A binder for this site on the bacterial endoribonuclease YbeY faced a mixed chemical problem. Exposed strands offered valines and an alanine, interspersed with polar groups that are costly to strip of water, while the flanking helices were rich in arginine. A 65-residue minibinder had to suit both kinds of surface.

Target sequence: MTRATNSAKLSCTVVVLDGQWRRSLPSVERLVRRAARAALVGARRRASYSLNVALADDKRVRILNARDRKKDKPTNVLSYPSGEKAFLGDIVLARQTVWREAREQKKAPADHLAHLVVHGTLHLLGYDHETSDEDAERMERLERRILAKLGIADPYLER

Starting binder sequence: NLSDEEMEEMFLAVLRRKGIPIDDRTIGIMRFLMRLQRADDDDDISDEELVEKMVHILQRVLRRN

Structure prediction before any mutation:
Amino acid sequence: MTRATNSAKLSCTVVVLDGQWRRSLPSVERLVRRAARAALVGARRRASYSLNVALADDKRVRILNARDRKKDKPTNVLSYPSGEKAFLGDIVLARQTVWREAREQKKAPADHLAHLVVHGTLHLLGYDHETSDEDAERMERLERRILAKLGIADPYLER
Amino acid sequence: NLSDEEMEEMFLAVLRRKGIPIDDRTIGIMRFLMRLQRADDDDDISDEELVEKMVHILQRVLRRN
């Protein structure tokens, strides 16, 4: 047995469906894995987990959103909880929307991506921001703490 | 068009033919790709071609992860 560390083990499978992700962010797969692991650590999870992340484009996300959520437009991130203990589920990201939002919010695209991966991972871990304002604020506070440990500015400060 | 079960069996058959181990990780990637690609709006490729495309992506994922 290793020392009593708080290191969660994460098997994060990254599928790049849109090669522009790598061209724009050469280390994007590493960043995604870092962000997802940081969310597990911040949520104080100690077990072994797996999750999938697809780095897609707006067109793919639009199609998925229409099929699964009855909306025919891109969104920045989709999360599909698995309902299983160890396999958390899927996260799918829309490249052009992520870049547009980063520009609008005056952030680096890498920072915005990391935030969305943290957000999606916490959602897969069962954090809920839809039931009440109190739950949303709790999740946002946790996100801010996690991002700070990644060296990323508070995404909820005013522009 | 093939059912979800028929598509999965075709995917598994291609994996076996290529000597790719059928373990939980590989099955997880396979099912992930099937969920993503079933929303593809390109209707011009056959189910067999779609499976080969997905297996190609899966092999890249296994090499990189």

All structures and binding effects described here were computed rather than measured.

In the starting model, the binder's second helix laid Ile29, Phe32 and Leu36 against the target's strands, while its Arg35 and Asp40 formed salt bridges with target Asp90 and Arg60. From the third helix, Val61 rested on target Val15 and Arg64 paired with target Glu29. Each design was made from, and compared with, the best sequence so far, called the parent sequence.

The R35E, L36Y, D40N variant showed far poorer predicted binding. It yielded no reliable pose, so only the old contacts could guide an explanation. Glu35 would have put an acid where the binder had paired with target Asp90, Asn40 removed the charge facing target Arg60, and Tyr36 added bulk where leucine had fitted against target Leu17, Ala54 and Val92. Any of these could have contributed.

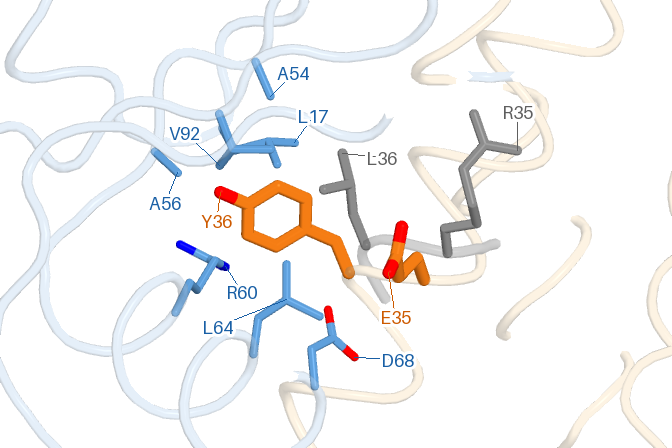
L36Y and R35E near target Leu17, Ala54, Arg60 and Val92, with old side chains gray, new ones orange and target residues blue. Only one of the repeated predictions is pictured each time, with dashes for its possible hydrogen bonds; the text counts only contacts that most of the models share.

With F32R and R64H, modelled binding weakened sharply, and again the binder could not be placed with confidence. Its Phe32 had covered target Val15, Asn52, Val53, Ala54 and Asp90, a patch where burying a charge was probably expensive. Histidine at binder position 64, shorter and mostly neutral, was also a poor replacement for the arginine paired with target Glu29.

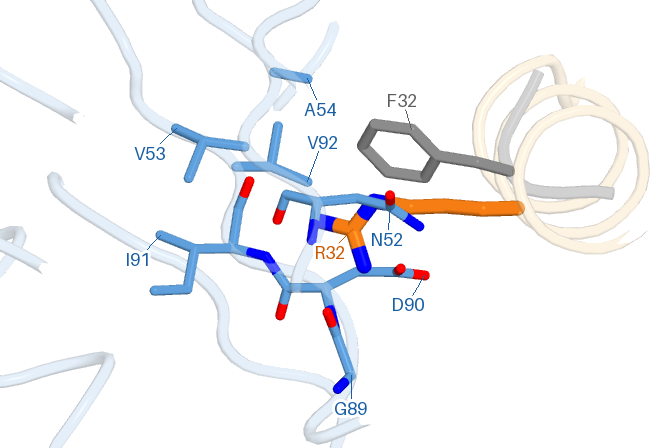
F32R laid onto the earlier design's pose, with target Asn52, Ala54, Asp90 and Val92.

With I29F, Q37R and D41N, the computed complex seemed much more loosely bound. Binder Phe29 kept the contact with target Thr13 and reached Val15, but binder Val61 moved from Val15 to Thr13, and backbone hydrogen bonds to target Arg60 and Arg67 disappeared. The new Arg37 found no lasting partner, and Asn41 only grazed target Arg67. Crowding by the ring and extra positive charge near target Arg60 were both plausible causes.

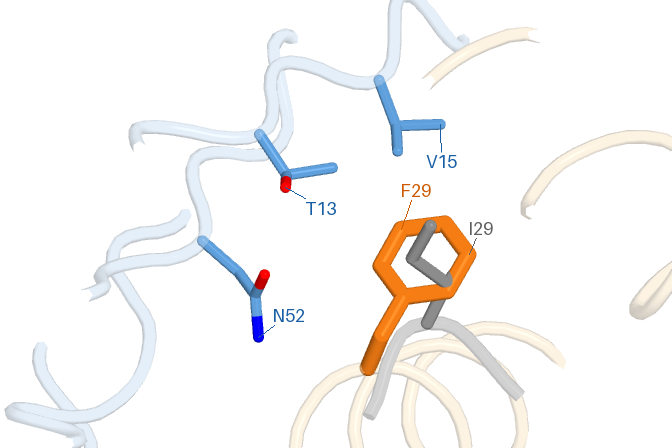
I29F beside target Thr13, Val15 and Asn52.

For F32I, R60M and V61I, the prediction was weaker binding than in the parent sequence. The pose shifted, with binder Ile32 keeping most of phenylalanine's partners but losing target Val53. Binder Ile61 only brushed target Val15, on which valine had rested, and Met60 gave up a faint contact with target Val16. Isoleucine branches close to the backbone and may have seated differently at position 32, though its effect was not isolated.

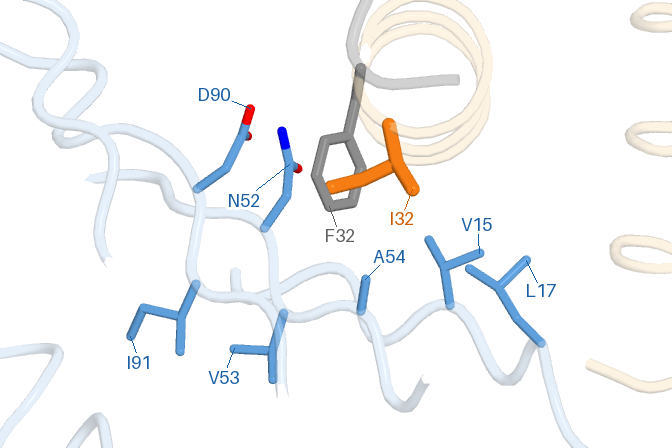
F32I among target Val15, Asn52, Val53, Ala54 and Asp90.

When the binder took on L36F, Q37T and R64N, its engagement with the target was predicted to be impaired. Phe36 kept target Val92 but left Leu17 and Ala54 for Leu64, Tyr80 and Asp90, suggesting that the ring did not fit leucine's space. Binder Thr37 stayed peripheral, while Asn64 lost the salt bridge to target Glu29. New contacts need not repay those given up.

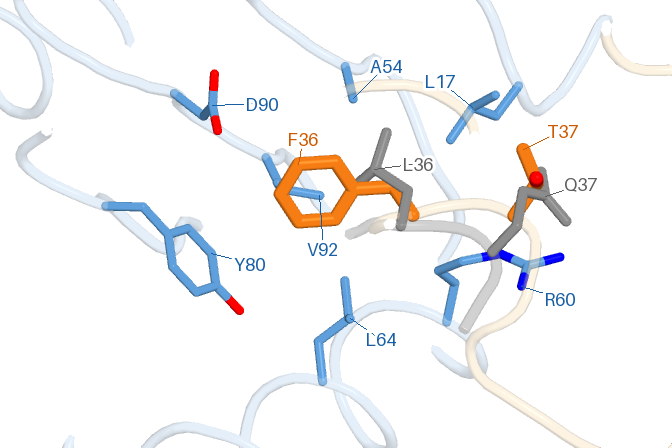
L36F and Q37T with target Leu17, Ala54, Leu64, Tyr80 and Val92.

The L33V, R38E, I57T variant showed essentially unchanged predicted binding. Binder Glu38 gained a salt bridge and a backbone hydrogen bond with target Arg67, which arginine had scarcely reached. However, the smaller Val33 and Thr57 withdrew from the area of target Val15 and Leu17, and binder Arg64 lost its bridge to target Glu29. Gains and losses may have cancelled, and the mutations were not kept.

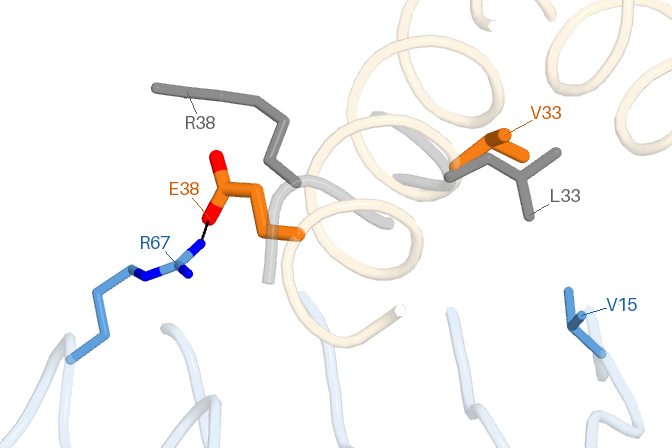
R38E and L33V with target Val15 and Arg67.

With F32K alone, computed binding weakened. The binder adopted a different pose, in which Lys32 merely skimmed target Leu17 and phenylalanine's broad footprint was gone. As a single mutation, this gave cleaner evidence that the position needed a nonpolar side chain, even with target Asp90 nearby as a possible partner for a positive charge.

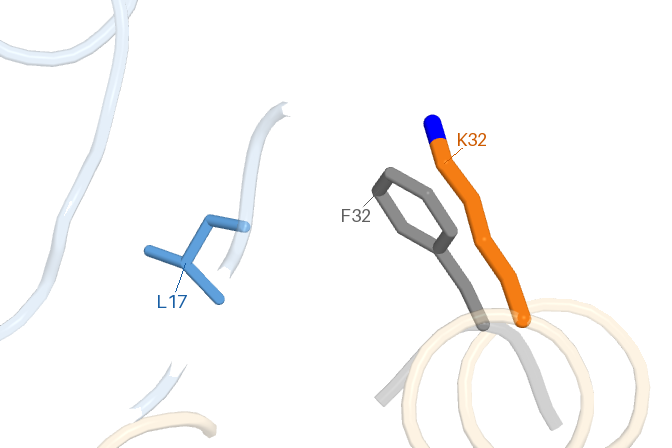
F32K near target Leu17, with the old binder laid onto the new pose.

With R35Y, L36W and N65Y, the modelled complex seemed far more loosely bound, and no dependable pose emerged. The mutations removed the binder side chains that had paired with target Asp90 and hydrogen-bonded to target Arg33. Tryptophan, like the other aromatics tried at binder position 36, may also have been too large, although none of them was tested alone.

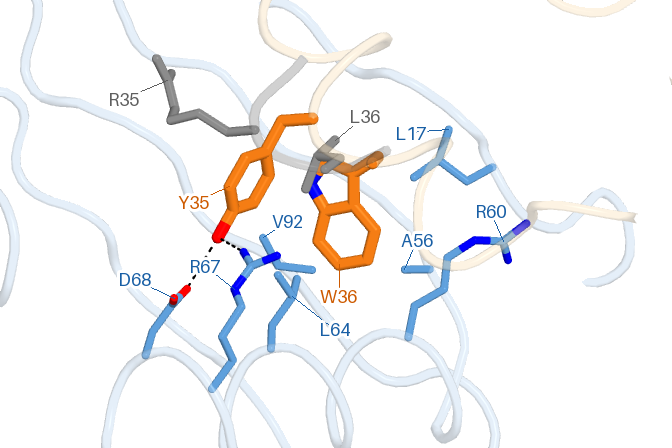
L36W and R35Y with target Leu17, Arg60, Leu64, Arg67 and Val92.

For Q37E, the predicted binding was about level with the parent sequence. Binder Gln37 had made only fleeting contact with target Leu17 and Arg60, whereas glutamate formed a salt bridge with that arginine. Exposed ion pairs often gain little over solvation by water, and binder Asp40 already offered the same arginine a partner, which may explain the flat result. The starting sequence remained the parent.

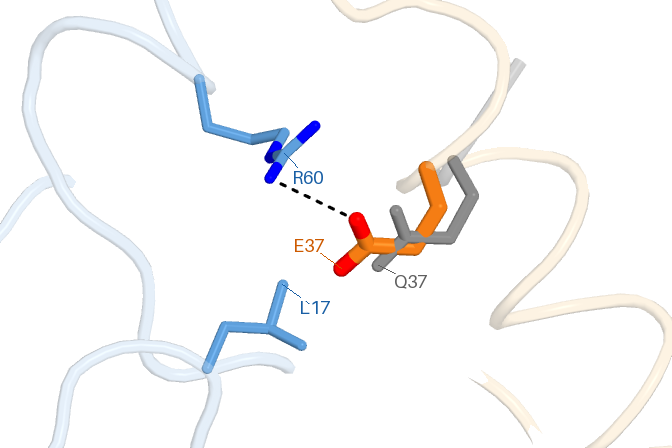
Q37E beside target Leu17 and Arg60.

When the binder took on G28S, its expected engagement with the target was enhanced. Glycine had hardly reached target Asn52, but serine hydrogen-bonded to it and lay against target Phe87. Binder Arg35 also gained contact with target Tyr80, although that had occurred before without benefit. A small hydroxyl-bearing side chain apparently suited this polar edge, and replacing glycine may have steadied the helix too. G28S entered the parent sequence.

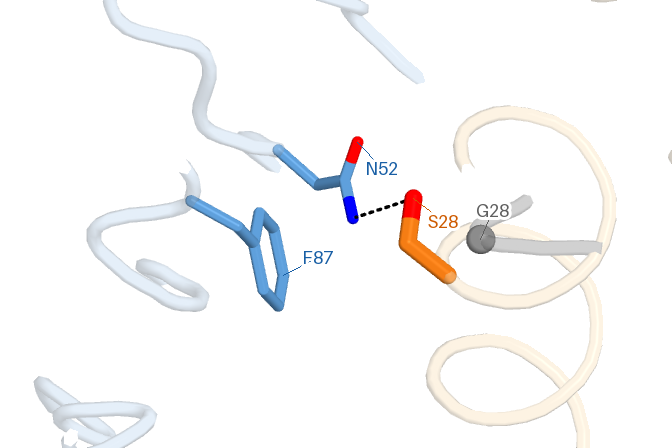
G28S with target Asn52 and Phe87.

The A39P variant showed about the same computed binding as the new parent sequence and was not retained. Binder Ala39 had touched target Ile63 and Leu64, while proline made no persistent contact. Binder Arg35 no longer sat close to the like charge of target Arg67, which perhaps offset the loss.

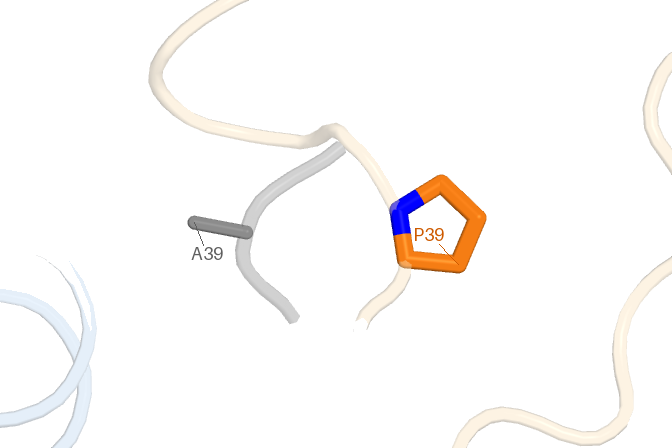
A39P, with the old binder laid onto the new pose and no target residue near enough to draw.

With F32V and R64W, predicted binding weakened greatly, leaving no trustworthy pose. Valine was probably too short to span the target surface from Val15 to Val92 that binder Phe32 had covered. Tryptophan removed a positive charge near target Arg22, but it also sacrificed the salt bridge with target Glu29, so the blame could not be assigned to either mutation.

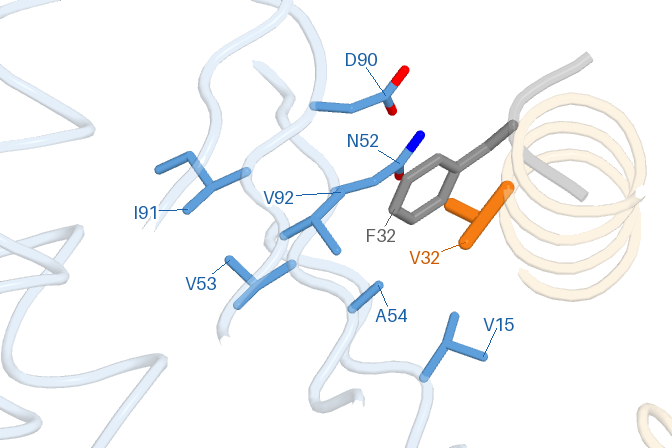
F32V with target Val15, Asn52, Ala54, Asp90 and Val92.

With Q37E and D40Y, the modelled complex seemed more tightly bound. Binder Glu37 took over the salt bridge to target Arg60, while Tyr40 lay against target Lys59 and Arg60, whose long hydrocarbon stems can support an aromatic ring. Binder Ile57 gained contact with target Leu17, and binder Arg35 met target Leu64 while losing its bridge to Asp90. Since Q37E had been neutral in the earlier parent, the gain probably came from tyrosine or from the pairing, with one residue supplying charge and the other surface. Both mutations were carried forward.

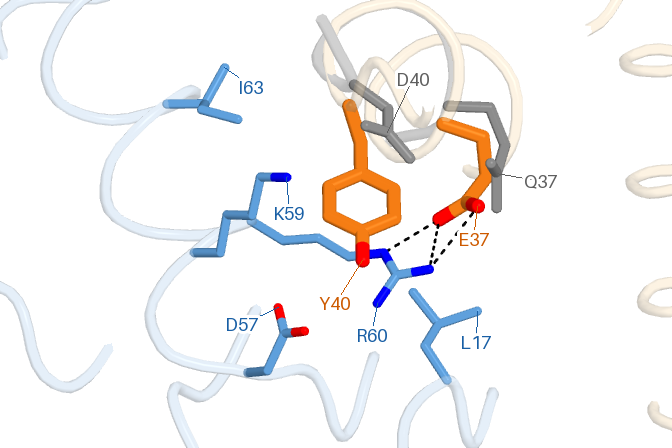
D40Y and Q37E with target Asp57, Lys59, Arg60 and Ile63.

For R25A, I29V and L33V, the prediction was weakened binding relative to the parent sequence. Ala25 could not make the hydrogen bond from binder Arg25 to target Thr13, although Val29 still touched that threonine. Binder Val33 lost leucine's light contacts with target Val15 and Leu17. Each mutation shortened a side chain, and together they seemingly thinned the interface without adding anything.

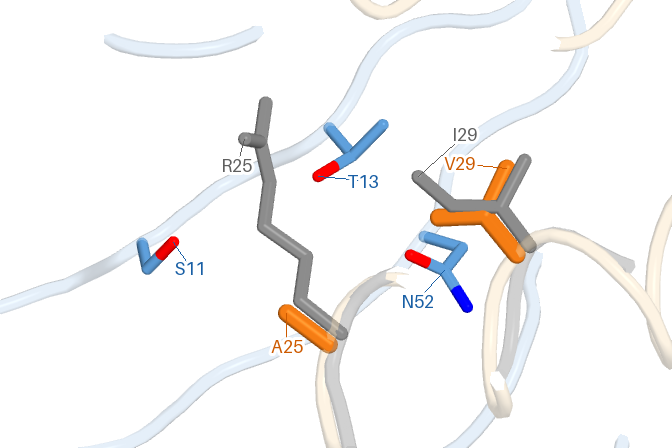
I29V and R25A with target Ser11, Thr13 and Asn52.

When the binder took on F32L, L36I and V61T, its engagement was predicted to be enhanced. Leu32 retained target Val15, Asn52 and Asp90, a smaller footprint than phenylalanine's. Ile36 held target Leu17 and Val92 and exchanged Ala54 for Arg60, while Thr61, similar in shape to valine, stayed on target Val15. Elsewhere, binder Arg35 formed a backbone hydrogen bond with target Arg67, and the binder's own Arg60 hydrogen-bonded to the backbone of target Val16. The reshaped nonpolar face may have let both helices settle more favorably, but no single mutation could be credited. All three joined the parent sequence.

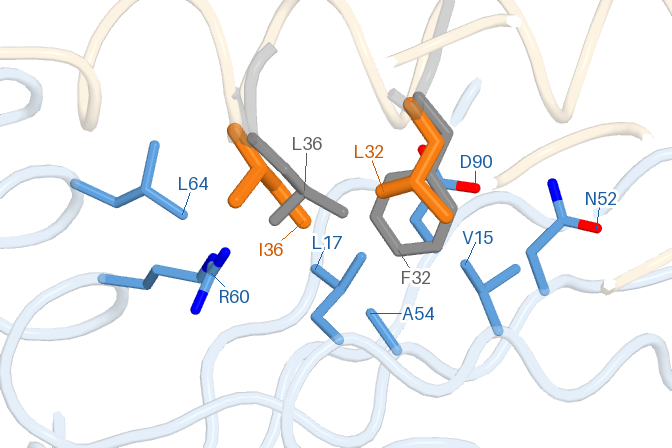
F32L and L36I with target Val15, Leu17, Asn52, Arg60 and Asp90.

The I29F variant showed poorer predicted binding. As before, the ring extended from target Thr13 to Val15. This time binder Leu32 lost its contact with that valine, and binder Arg60 lost its hydrogen bond to target Val16. In both designs containing Phe29, another binder residue was displaced from target Val15, suggesting that the ring competed for surface already in use.

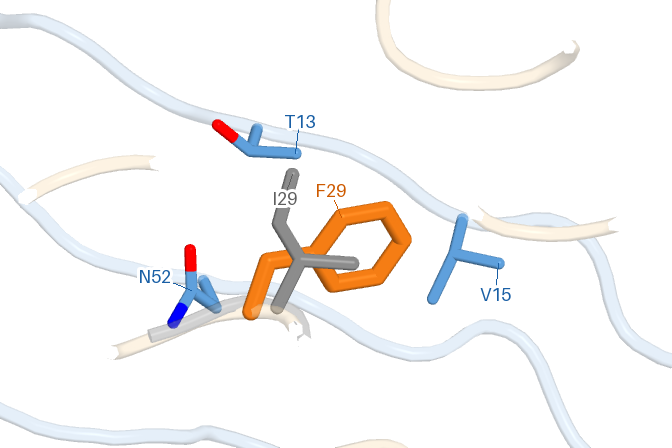
I29F with target Thr13, Val15 and Asn52.

With L12K, computed binding held steady, and the parent sequence was left as it was. This position lay in the binder's first helix, where neither leucine nor lysine made lasting contact with the target, so the added charge presumably had little to act on.

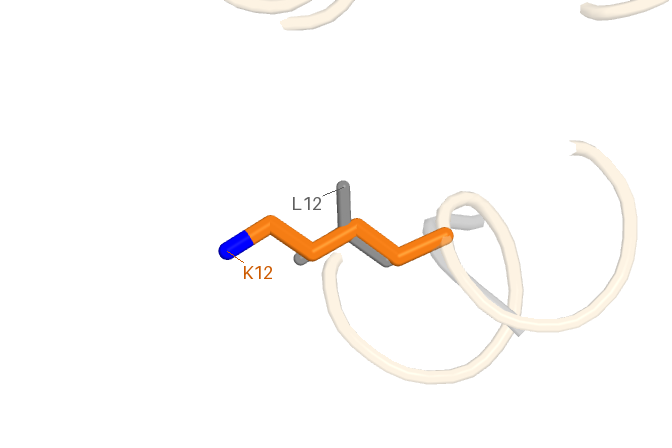
L12K, with no target residue close enough to be shown.

With M10L and A39P, the modelled complex seemed about as tightly bound as before. Binder position 10 stayed clear of the target with either side chain. Pro39 leaned on target Ile63, where alanine had only grazed Ile63 and Arg67, but this brought no evident benefit and neither mutation was kept.

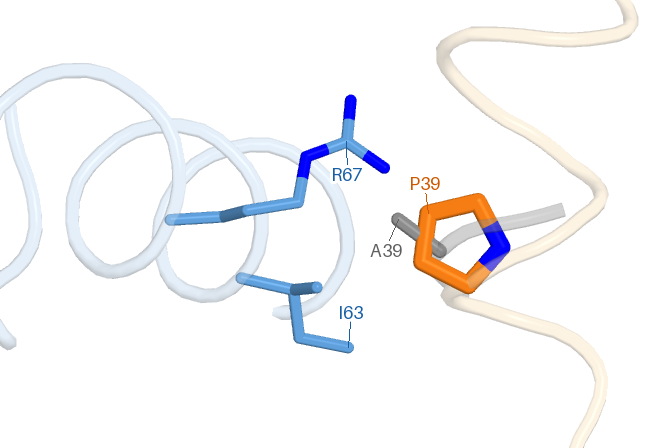
A39P beside target Ile63 and Arg67.

The best design overall carried G28S, F32L, L36I, Q37E, D40Y and V61T. It had a confidently modelled interface and was predicted to bind far better than the starting sequence.

Final binder sequence: NLSDEEMEEMFLAVLRRKGIPIDDRTISIMRLLMRIERAYDDDDISDEELVEKMVHILQRTLRRN

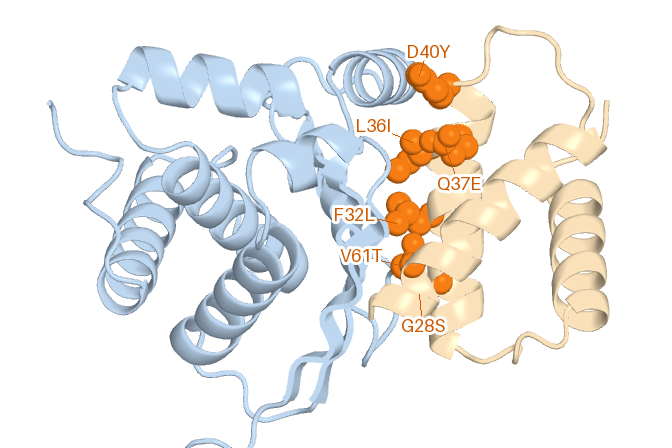
The whole final complex, with the target pale blue, the binder pale orange and the side chains that differ from the start as orange spheres.

The predictions favored a binder with a nonpolar center of moderate size: leucine at position 32 and isoleucine at 36, covering target Val15, Leu17 and Val92, supported by binder Ile29, Ile57 and Thr61. Around this center they favored matched polar partners, most clearly Ser28 for target Asn52, along with Glu37 and Tyr40 for the charge and stem of target Arg60. The best model also retained binder Arg25 for target Thr13, Arg35 for target Leu64, Arg67 and Tyr80, Arg60 for the backbone of target Val16, Arg64 for target Glu29, and Asn65 for target Arg33.

The clearest things to avoid in the binder, by these predictions, were a positive charge at position 32 and phenylalanine at 29. Aromatics at 36, valine or isoleucine at 32, and replacement of Arg25, Arg35 or Arg64 also appeared only in poorer designs, though always alongside other mutations. A new contact alone was often not enough, and its predicted value depended on what the neighboring residues kept or lost.